Target, an antitoxin Xre/MbcA/ParS toxin-binding domain-containing protein from the Burkholderia cepacia complex: MKRKGIETSIGTSGFGARPHDFEAFRKMGPLEQRSLIREGMQAIVVERVAKNLLHIPLRTLLSSLGLRNSTILRKISKNKRLSSAESDQIARVLSMFEHAVEVFEDEALAAEWALRPNIELAGLRPLDALDSQPSYDRVHDLLTRITFGLSI

Starting binder, a nanobody of 126 residues: QVQLQESGGGLVQAGGSLRLSCAASERLDSSYAVGWFRQGPGKEREFAAAIFGSGGYTYYADSVKGRFTISRDNDKNTVYLQMNSLKPDDTAVYYCAAARRRKRRRSIGGDREVYWGQGTQVTVSS

This is the structural model for those sequences.
């Protein structure tokens, strides 16, 4: 059931072409997400993540992800796809945000948490800690610990 | 107050499988997140797997991804941990935990009520 509909819900227009593609991402398994990343998301998805999920300026999101403003803006204006590396960064943001929504049961709180410096991340914001696999894993572990109230 | 009871632990050879069960004394509806944690000899308790909602979203520690599967049966008020391809490093006491969001609180920092089971020993021999 978890992977049902992936090819029919995404394959015709590319991920990010529609405002509601984020719900489809929630239901993807790891291999489906890999295929999405390698194919490349529509560049407009970056703007939608910034505006609709995180409620921050696009420039701020690009800075956190280490993405060049001019490159991404040009891709958006020309309806181009992100590279696989750029898509991987967006996929990490989406996965972190979805986990945070499950933990806080509130999208606004999840966004606020993702933007707040955190002592458990050496003072980084969770959004800024997604640039390596170990730090990305650390963010998910932190969310699980918040859920279950564990002392470290 | 929810009471949790783990079962299904035991001795198994490396490469083998076990299925742990966590039975709850009352309904674990979608307001609960349920997780499995483990504590090996001389180690701190660590996260293994969690399931949120009525069976939708699952999260796994890297050390168990692809080998362990968490699931829930809402009709039986039971959460399972299927453990395949077991290794000696999986030897631990496995604990079930259930966390419920406190109503009327909207805060960062986890205002959930958390209930823990007593644990079940899993021993994987080489």
């Amino acid at each position: 059931m978890k992977r049902k509909g992936i090819e029919t819900s995404i394959g015709t227009s590319g991920f990010g072409a529609r405002p509601h593609d984020f719900e489809a991402f929630r239901k993807m398994g790891p291999l489906e997400q890999r295929s999405l990343i390698r194919e490349g998301m529509q560049a407009i998805v970056v703007e939608r993540v910034a505006k609709n999920l995180l409620h921050i300026p696009l420039r701020t999101l690009l800075s956190s992800l280490g993405l060049r403003n001019s490159t991404i803006l040009r891709k958006i204006s020309k309806n181009k796809r992100l590279s696989s590396a750029e898509s991987d960064q967006i996929a990490r943001v989406l996965s972190m945000f979805e986990h945070a929504v499950e933990v806080f049961e509130d999208e606004a709180l999840a966004a606020e948490w993702a933007l707040r410096p955190n002592i458990e991340l050496a003072g980084l914001r969770p959004l800024d800690a997604l640039d390596s696999q170990p730090s990305y894993d650390r963010v998910h572990d932190l969310l699980t610990r918040i859920t279950f109230g564990l002392s470290i | 107050q929810v009471q949790l009871q783990e079962s299904g632990g035991g001795l198994v050879q490396a490469g083998g499988s076990l299925r742990l069960s966590c039975a709850a004394s009352e309904r674990l509806d979608s307001s609960y997140a349920v997780g499995w944690f483990r504590q090996g000899p001389g180690k701190e308790r660590e996260f293994a797997a969690a399931i949120f909602g009525s069976g939708g979203y699952t999260y796994y520690a890297d050390s168990v991804k692809g080998r362990f599967t968490i699931s829930r049966d809402n009709d039986k008020n039971t959460v399972y941990l299927q453990m395949n391809s077991l290794k000696p490093d999986d030897t631990a006491v496995y604990y079930c935990a259930a966390a419920r969001r406190r109503k009327r609180r909207r805060s960062i920092g986890g205002d959930r009520e958390v209930y823990w089971g007593q644990g079940t020993q899993v021993t994987v021999s080489s």

The site was largely helical, comprising target residues from Glu98 to Arg116 and from Asp137 to Leu150. It combined nonpolar side chains, including Val103, Phe104, Phe148 and Leu150, with acidic ones such as Glu102, Glu105 and Asp106. The nanobody met it mainly through CDR2, CDR3 and part of the framework. Numbering is sequential along each chain and follows no antibody scheme.

All structures and outcomes reported here were computed, and none was verified by experiment. Each trial modified the best design then available, termed the parent.

## Trial 1: position 107

With alanine in place of Ser107 in CDR3, predicted affinity stood level with that of the parent, which was retained. The serine had only grazed the target's Phe104 and Leu109, and the alanine grazed Leu109 alone. The hydroxyl group therefore appeared to contribute little.

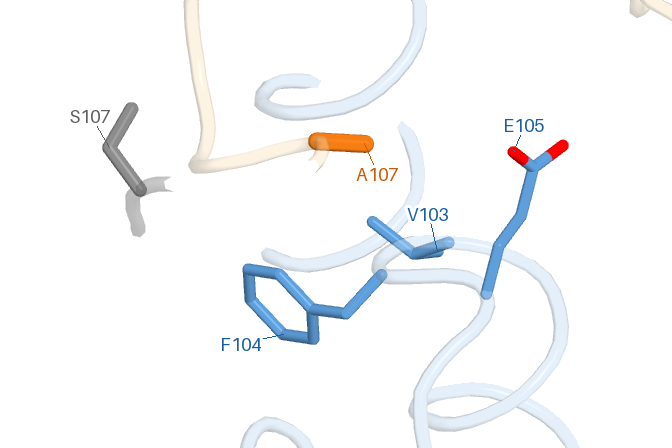
Alanine (orange) in place of Ser107 (gray), with the target's Val103, Phe104 and Glu105 (blue). Only one of the repeated predictions is pictured each time, with dashes for its possible hydrogen bonds; only those that persist from model to model count as bonds in the text.

## Trial 2: positions 35 and 97

For arginine in place of Gly35 in CDR1, together with aspartate in place of Ala97 in CDR3, the predicted binding outlook was strongly negative. Gly35 had lightly touched the target's Phe148, and Ala97 had packed against it. The variant yielded no reliable pose and was discarded. Charged groups may have been hard to bury beside this ring, although the two effects could not be separated.

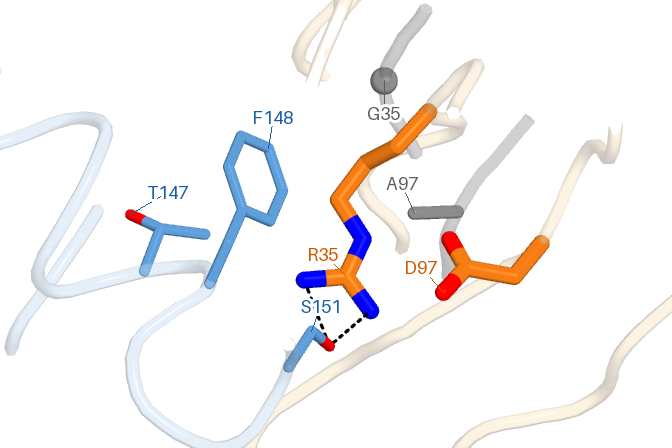
Arginine in place of Gly35 and aspartate in place of Ala97, with the target's Thr147, Phe148 and Ser151.

## Trial 3: position 35

In simulations, the variant with glutamine in place of Gly35 bound far less favorably than the parent. It could not be placed on the target with confidence and was dropped. Because one uncharged substitution sufficed, glycine's lack of a side chain probably mattered, perhaps by leaving room for the target's Phe148.

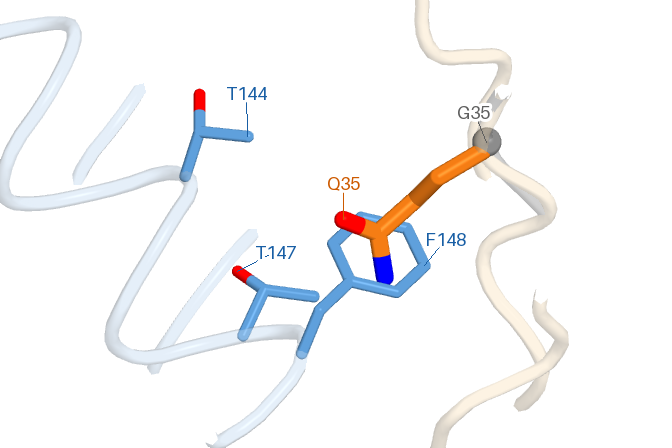
Glutamine in place of Gly35, overlaid on the parent's pose, with the target's Thr144, Thr147 and Phe148.

## Trial 4: position 101

The variant with isoleucine in place of Arg101 in CDR3 was, as modelled, seemingly no different as a binder, and the parent was kept. The arginine had packed against the target's Glu105, whereas the isoleucine only brushed Glu102, Glu105 and Thr147. The binder's Arg102 and Lys103 gained backbone hydrogen bonds to Glu105, which may have offset the lost packing.

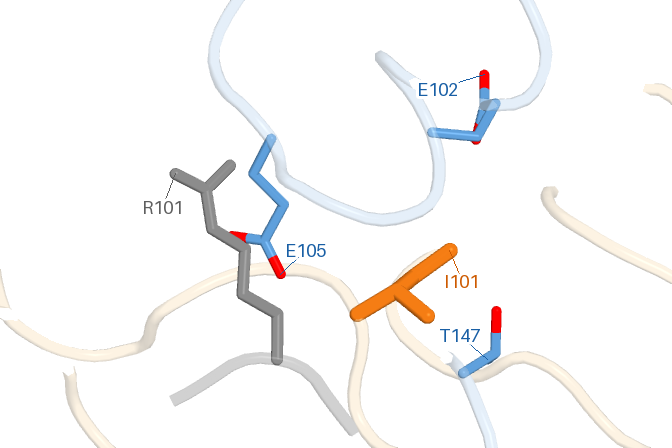
Isoleucine in place of Arg101, with the target's Glu102, Glu105 and Thr147.

## Trial 5: positions 34 and 35

Glutamate in place of Val34 and phenylalanine in place of Gly35 together pushed predicted binding sharply downward. Both original CDR1 residues had made slight contact with the target's Phe148, and the variant, which had no dependable pose, was rejected. Crowding at position 35 would agree with the glutamine result, but a charge at position 34, which normally faces the nanobody core, may also have contributed.

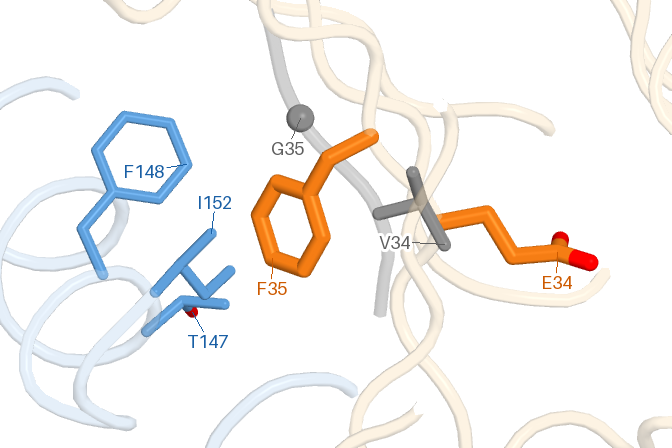
Glutamate in place of Val34 and phenylalanine in place of Gly35, with the target's Thr147, Phe148 and Ile152.

## Trial 6: positions 106 and 108

With serine in place of Arg106 and tyrosine in place of Ile108, both in CDR3, computed affinity remained close to that of the parent. Position 106 exchanged a salt bridge to the target's Asp106 for slight contact with Leu109. The isoleucine had rested on the target's Phe104, Glu112 and Trp113, while the tyrosine packed on Trp113 and Arg116 and hydrogen-bonded to the latter. Gains and losses plausibly cancelled, and neither substitution was kept.

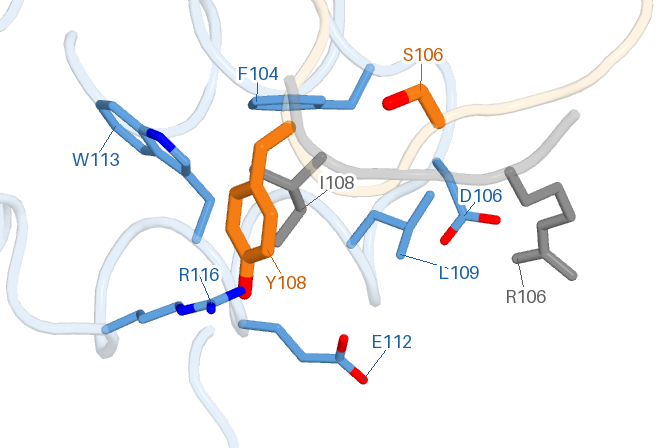
Serine in place of Arg106 and tyrosine in place of Ile108, with the target's Phe104, Asp106, Leu109, Glu112, Trp113 and Arg116.

## Trial 7: position 102

Serine in place of Arg102 in CDR3 gave a positive outlook for predicted binding, and this variant became the parent. The arginine had made no consistent contact, and the serine only skimmed the target's Glu105. Elsewhere, the binder's Arg105 gained a salt bridge to the target's Asp106, while the binder's Arg112 lost its bridge to Glu105. This exchange did not clearly explain the gain. Removing one charge from a strongly basic loop may have helped the loop settle.

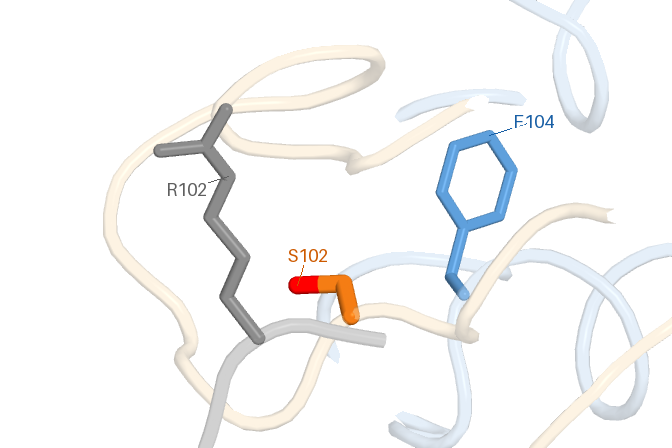
Serine in place of Arg102, with the target's Phe104.

## Trial 8: position 99

When the complex was simulated with isoleucine in place of Ala99 in CDR3, binding was much less favorable than for the parent. The alanine had packed against the target's Thr147 and Phe148, but the variant found no credible pose and was set aside. Isoleucine branches at its β-carbon, and bulk so near the backbone may have been difficult to accommodate.

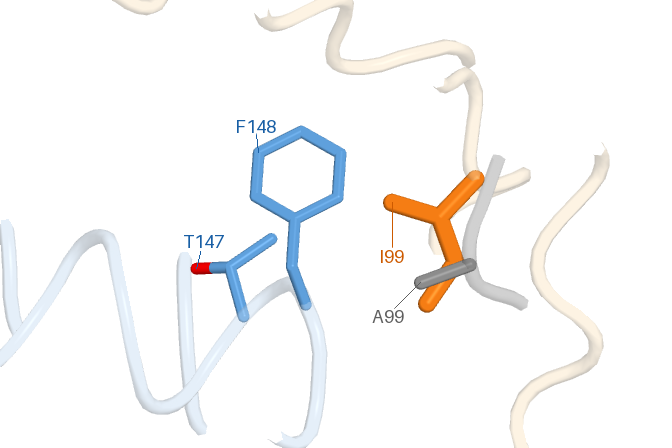
Isoleucine in place of Ala99, with the target's Thr147 and Phe148.

## Trial 9: positions 97 and 99

Modelled with tyrosine in place of Ala97 and valine in place of Ala99, the nanobody appeared to be a far weaker binder. Both alanines had lain against the target's Phe148, and no trustworthy pose emerged without them. Valine shares isoleucine's β-branch, and tyrosine may have occupied space needed by the target's ring. Either could have been responsible, and the parent was unchanged.

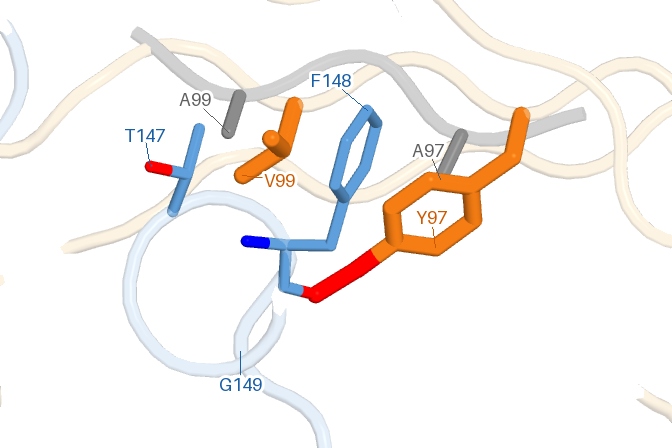
Tyrosine in place of Ala97 and valine in place of Ala99, with the target's Thr147, Phe148 and Gly149.

## Trial 10: positions 52 and 57

Tyrosine in place of Phe52 and lysine in place of Tyr57, both in CDR2, drove predicted binding sharply upward, and both were carried forward. Tyr52 preserved the phenylalanine's packing on the target's Glu102, Val103 and Thr147, and added packing on His99 and hydrogen bonds to His99 and Thr147. Position 57 gave up a hydrogen bond to the target's Arg26 and packing on Arg26 and Glu102, forming a salt bridge with Glu98 instead.

The binder's Arg112 also regained its bridge to the target's Glu105 and a hydrogen bond to the backbone of Glu102. The new hydroxyl and positive charge both seemed suited to this polar, acidic helix, but neither was tested alone.

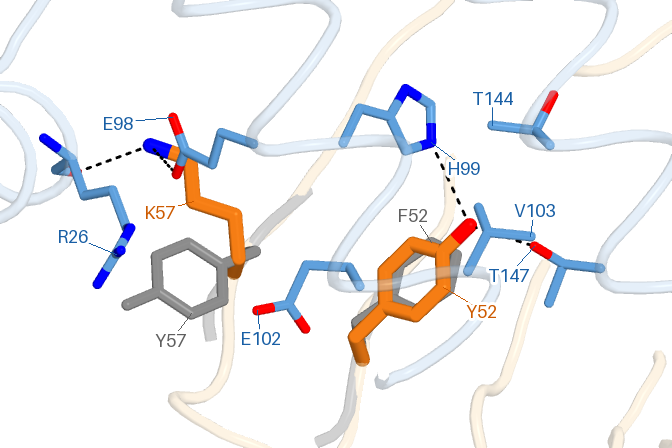
Tyrosine in place of Phe52 and lysine in place of Tyr57, with the target's Arg26, Glu98, His99, Glu102, Val103, Thr144 and Thr147.

## Trial 11: position 99

Predicted affinity with tryptophan in place of Ala99 stood above that of the parent, and the substitution was adopted. The indole kept the alanine's contacts with the target's Thr147 and Phe148 and extended to Val103 and Glu105. The binder's Arg112 lost its links to Glu105 and the Glu102 backbone, but gained packing on the target's Val103 and Ile146 and a hydrogen bond to the Ile146 backbone.

Size alone thus seemed not to explain the isoleucine result. A flat ring on an unbranched β-carbon may have reached surface that a branched side chain could not, although the parent had also changed between these trials.

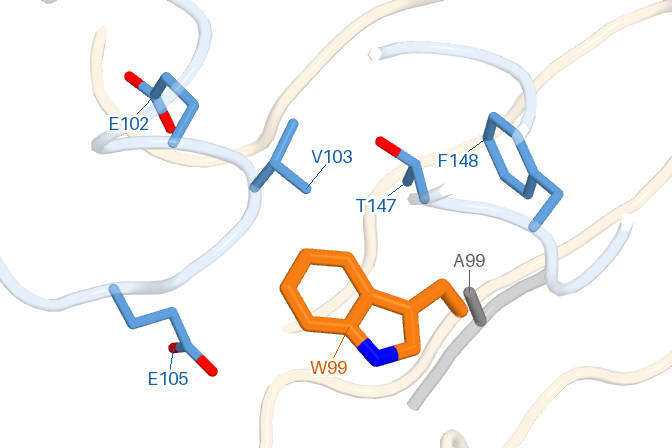
Tryptophan in place of Ala99, with the target's Glu102, Val103, Glu105, Thr147 and Phe148.

## Trial 12: positions 52 and 59

With histidine in place of both Tyr52 and Tyr59 in CDR2, the computed outlook for binding was decidedly negative, and the variant was abandoned. The nanobody adopted a different pose. Position 52 left the target's His99, Glu102, Val103 and Thr147, instead hydrogen-bonding to the Phe148 backbone and packing on Leu150. Position 59 moved from the target's His99 and His140 to hydrogen-bond with Asp141 and pack on Arg145. The smaller, more polar rings were probably unable, as a pair, to hold the original arrangement.

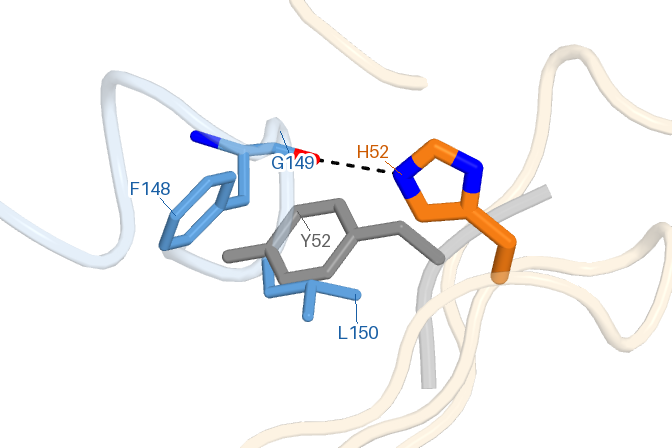
Histidine in place of Tyr52, with the target's Phe148, Gly149 and Leu150.

## Trial 13: position 97

Simulations of the variant with phenylalanine in place of Ala97 indicated far less favorable binding than for the parent. No convincing pose was obtained, and alanine was retained. Since this substitution was single and nonpolar, a lack of space beside the target's Phe148 was the simplest inference.

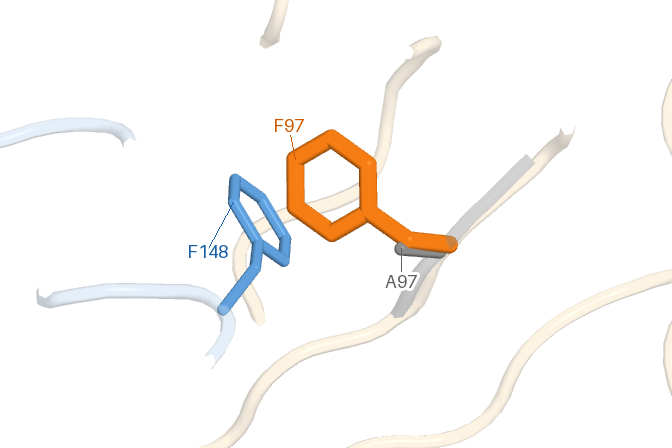
Phenylalanine in place of Ala97, overlaid on the parent's pose, with the target's Phe148.

## Trial 14: position 97

The variant with tryptophan in place of Ala97 was seemingly a much weaker binder in the model. It too lacked a well-defined pose and was rejected. The side chain favored at position 99 apparently did not fit here, where the alanine's methyl group already met the target's Phe148.

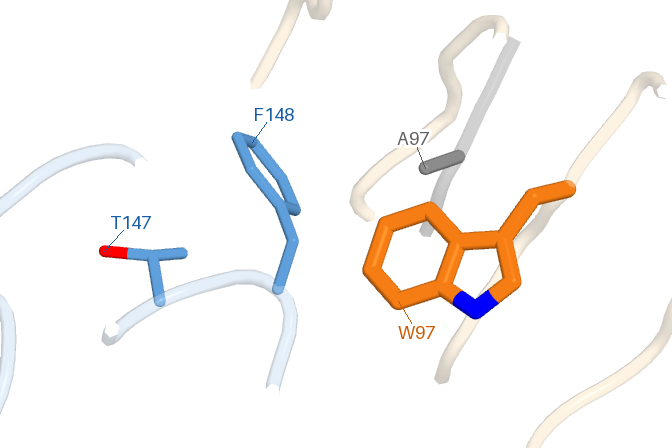
Tryptophan in place of Ala97, with the target's Thr147 and Phe148.

## Trial 15: positions 33 and 35

Glycine in place of Ala33 and threonine in place of Gly35, both in CDR1, moved predicted binding steeply downward. Ala33 had lightly contacted the target's Thr147 and Phe148, and Gly35 only Phe148. The variant's pose was left uncertain, and the parent stood. Even threonine may have been too large for position 35, though added flexibility at position 33 could not be excluded.

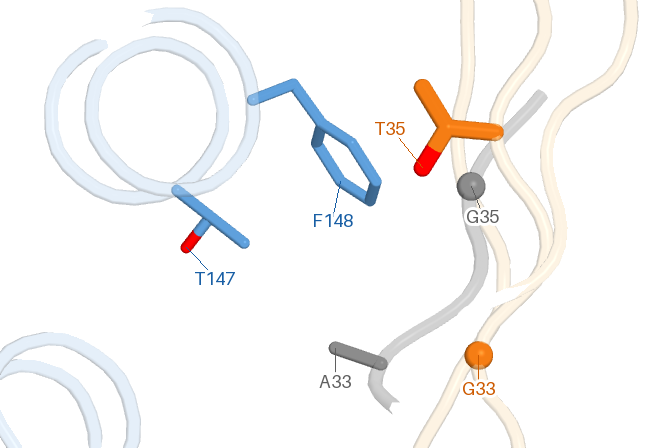
Glycine in place of Ala33 and threonine in place of Gly35, with the target's Thr147 and Phe148.

## The final design and the target's preferences

The best design, from trial 11, carried Tyr52, Lys57, Trp99 and Ser102. It had a confidently modelled interface and was predicted to bind far better than the starting nanobody.

Final sequence: QVQLQESGGGLVQAGGSLRLSCAASERLDSSYAVGWFRQGPGKEREFAAAIYGSGGKTYYADSVKGRFTISRDNDKNTVYLQMNSLKPDDTAVYYCAAWRRSKRRRSIGGDREVYWGQGTQVTVSS

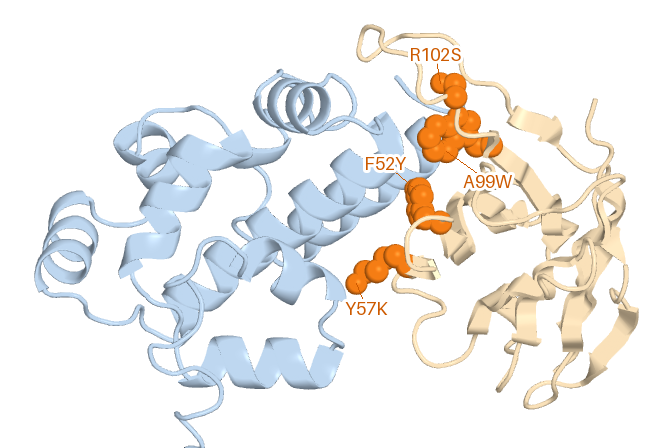
The whole final complex, with the target in pale blue, the binder in pale orange and the side chains that differ from the start as orange spheres.

The predictions favored a close, nonpolar enclosure for the target's Phe148. The binder's Phe37, Ala50, Ala97, Trp99 and Val114 supplied it, while its Phe37 and Trp116 covered the target's Leu150 and its Phe47 met Thr144. Glycine at binder position 35 and alanine at 97 were preferred to every larger replacement tried, whereas position 99 favored a broad aromatic ring.

Along the target's helix bearing His99 and Glu102, the models favored tyrosines at binder positions 52 and 59, the former combining packing with hydrogen bonds. Lysine at 57 accompanied the largest predicted gain, though its salt bridge was not among the final contacts. In CDR3, the binder's Arg105 paired with the target's Asp106, its Arg112 bonded to the target's backbone, and serine was preferred to arginine at 102. Binder positions 101 and 107, and the pair 106 and 108, tolerated the changes tried. The predictions argued against added bulk or charge at binder positions 35 and 97, β-branching at 99, and the paired histidines at 52 and 59.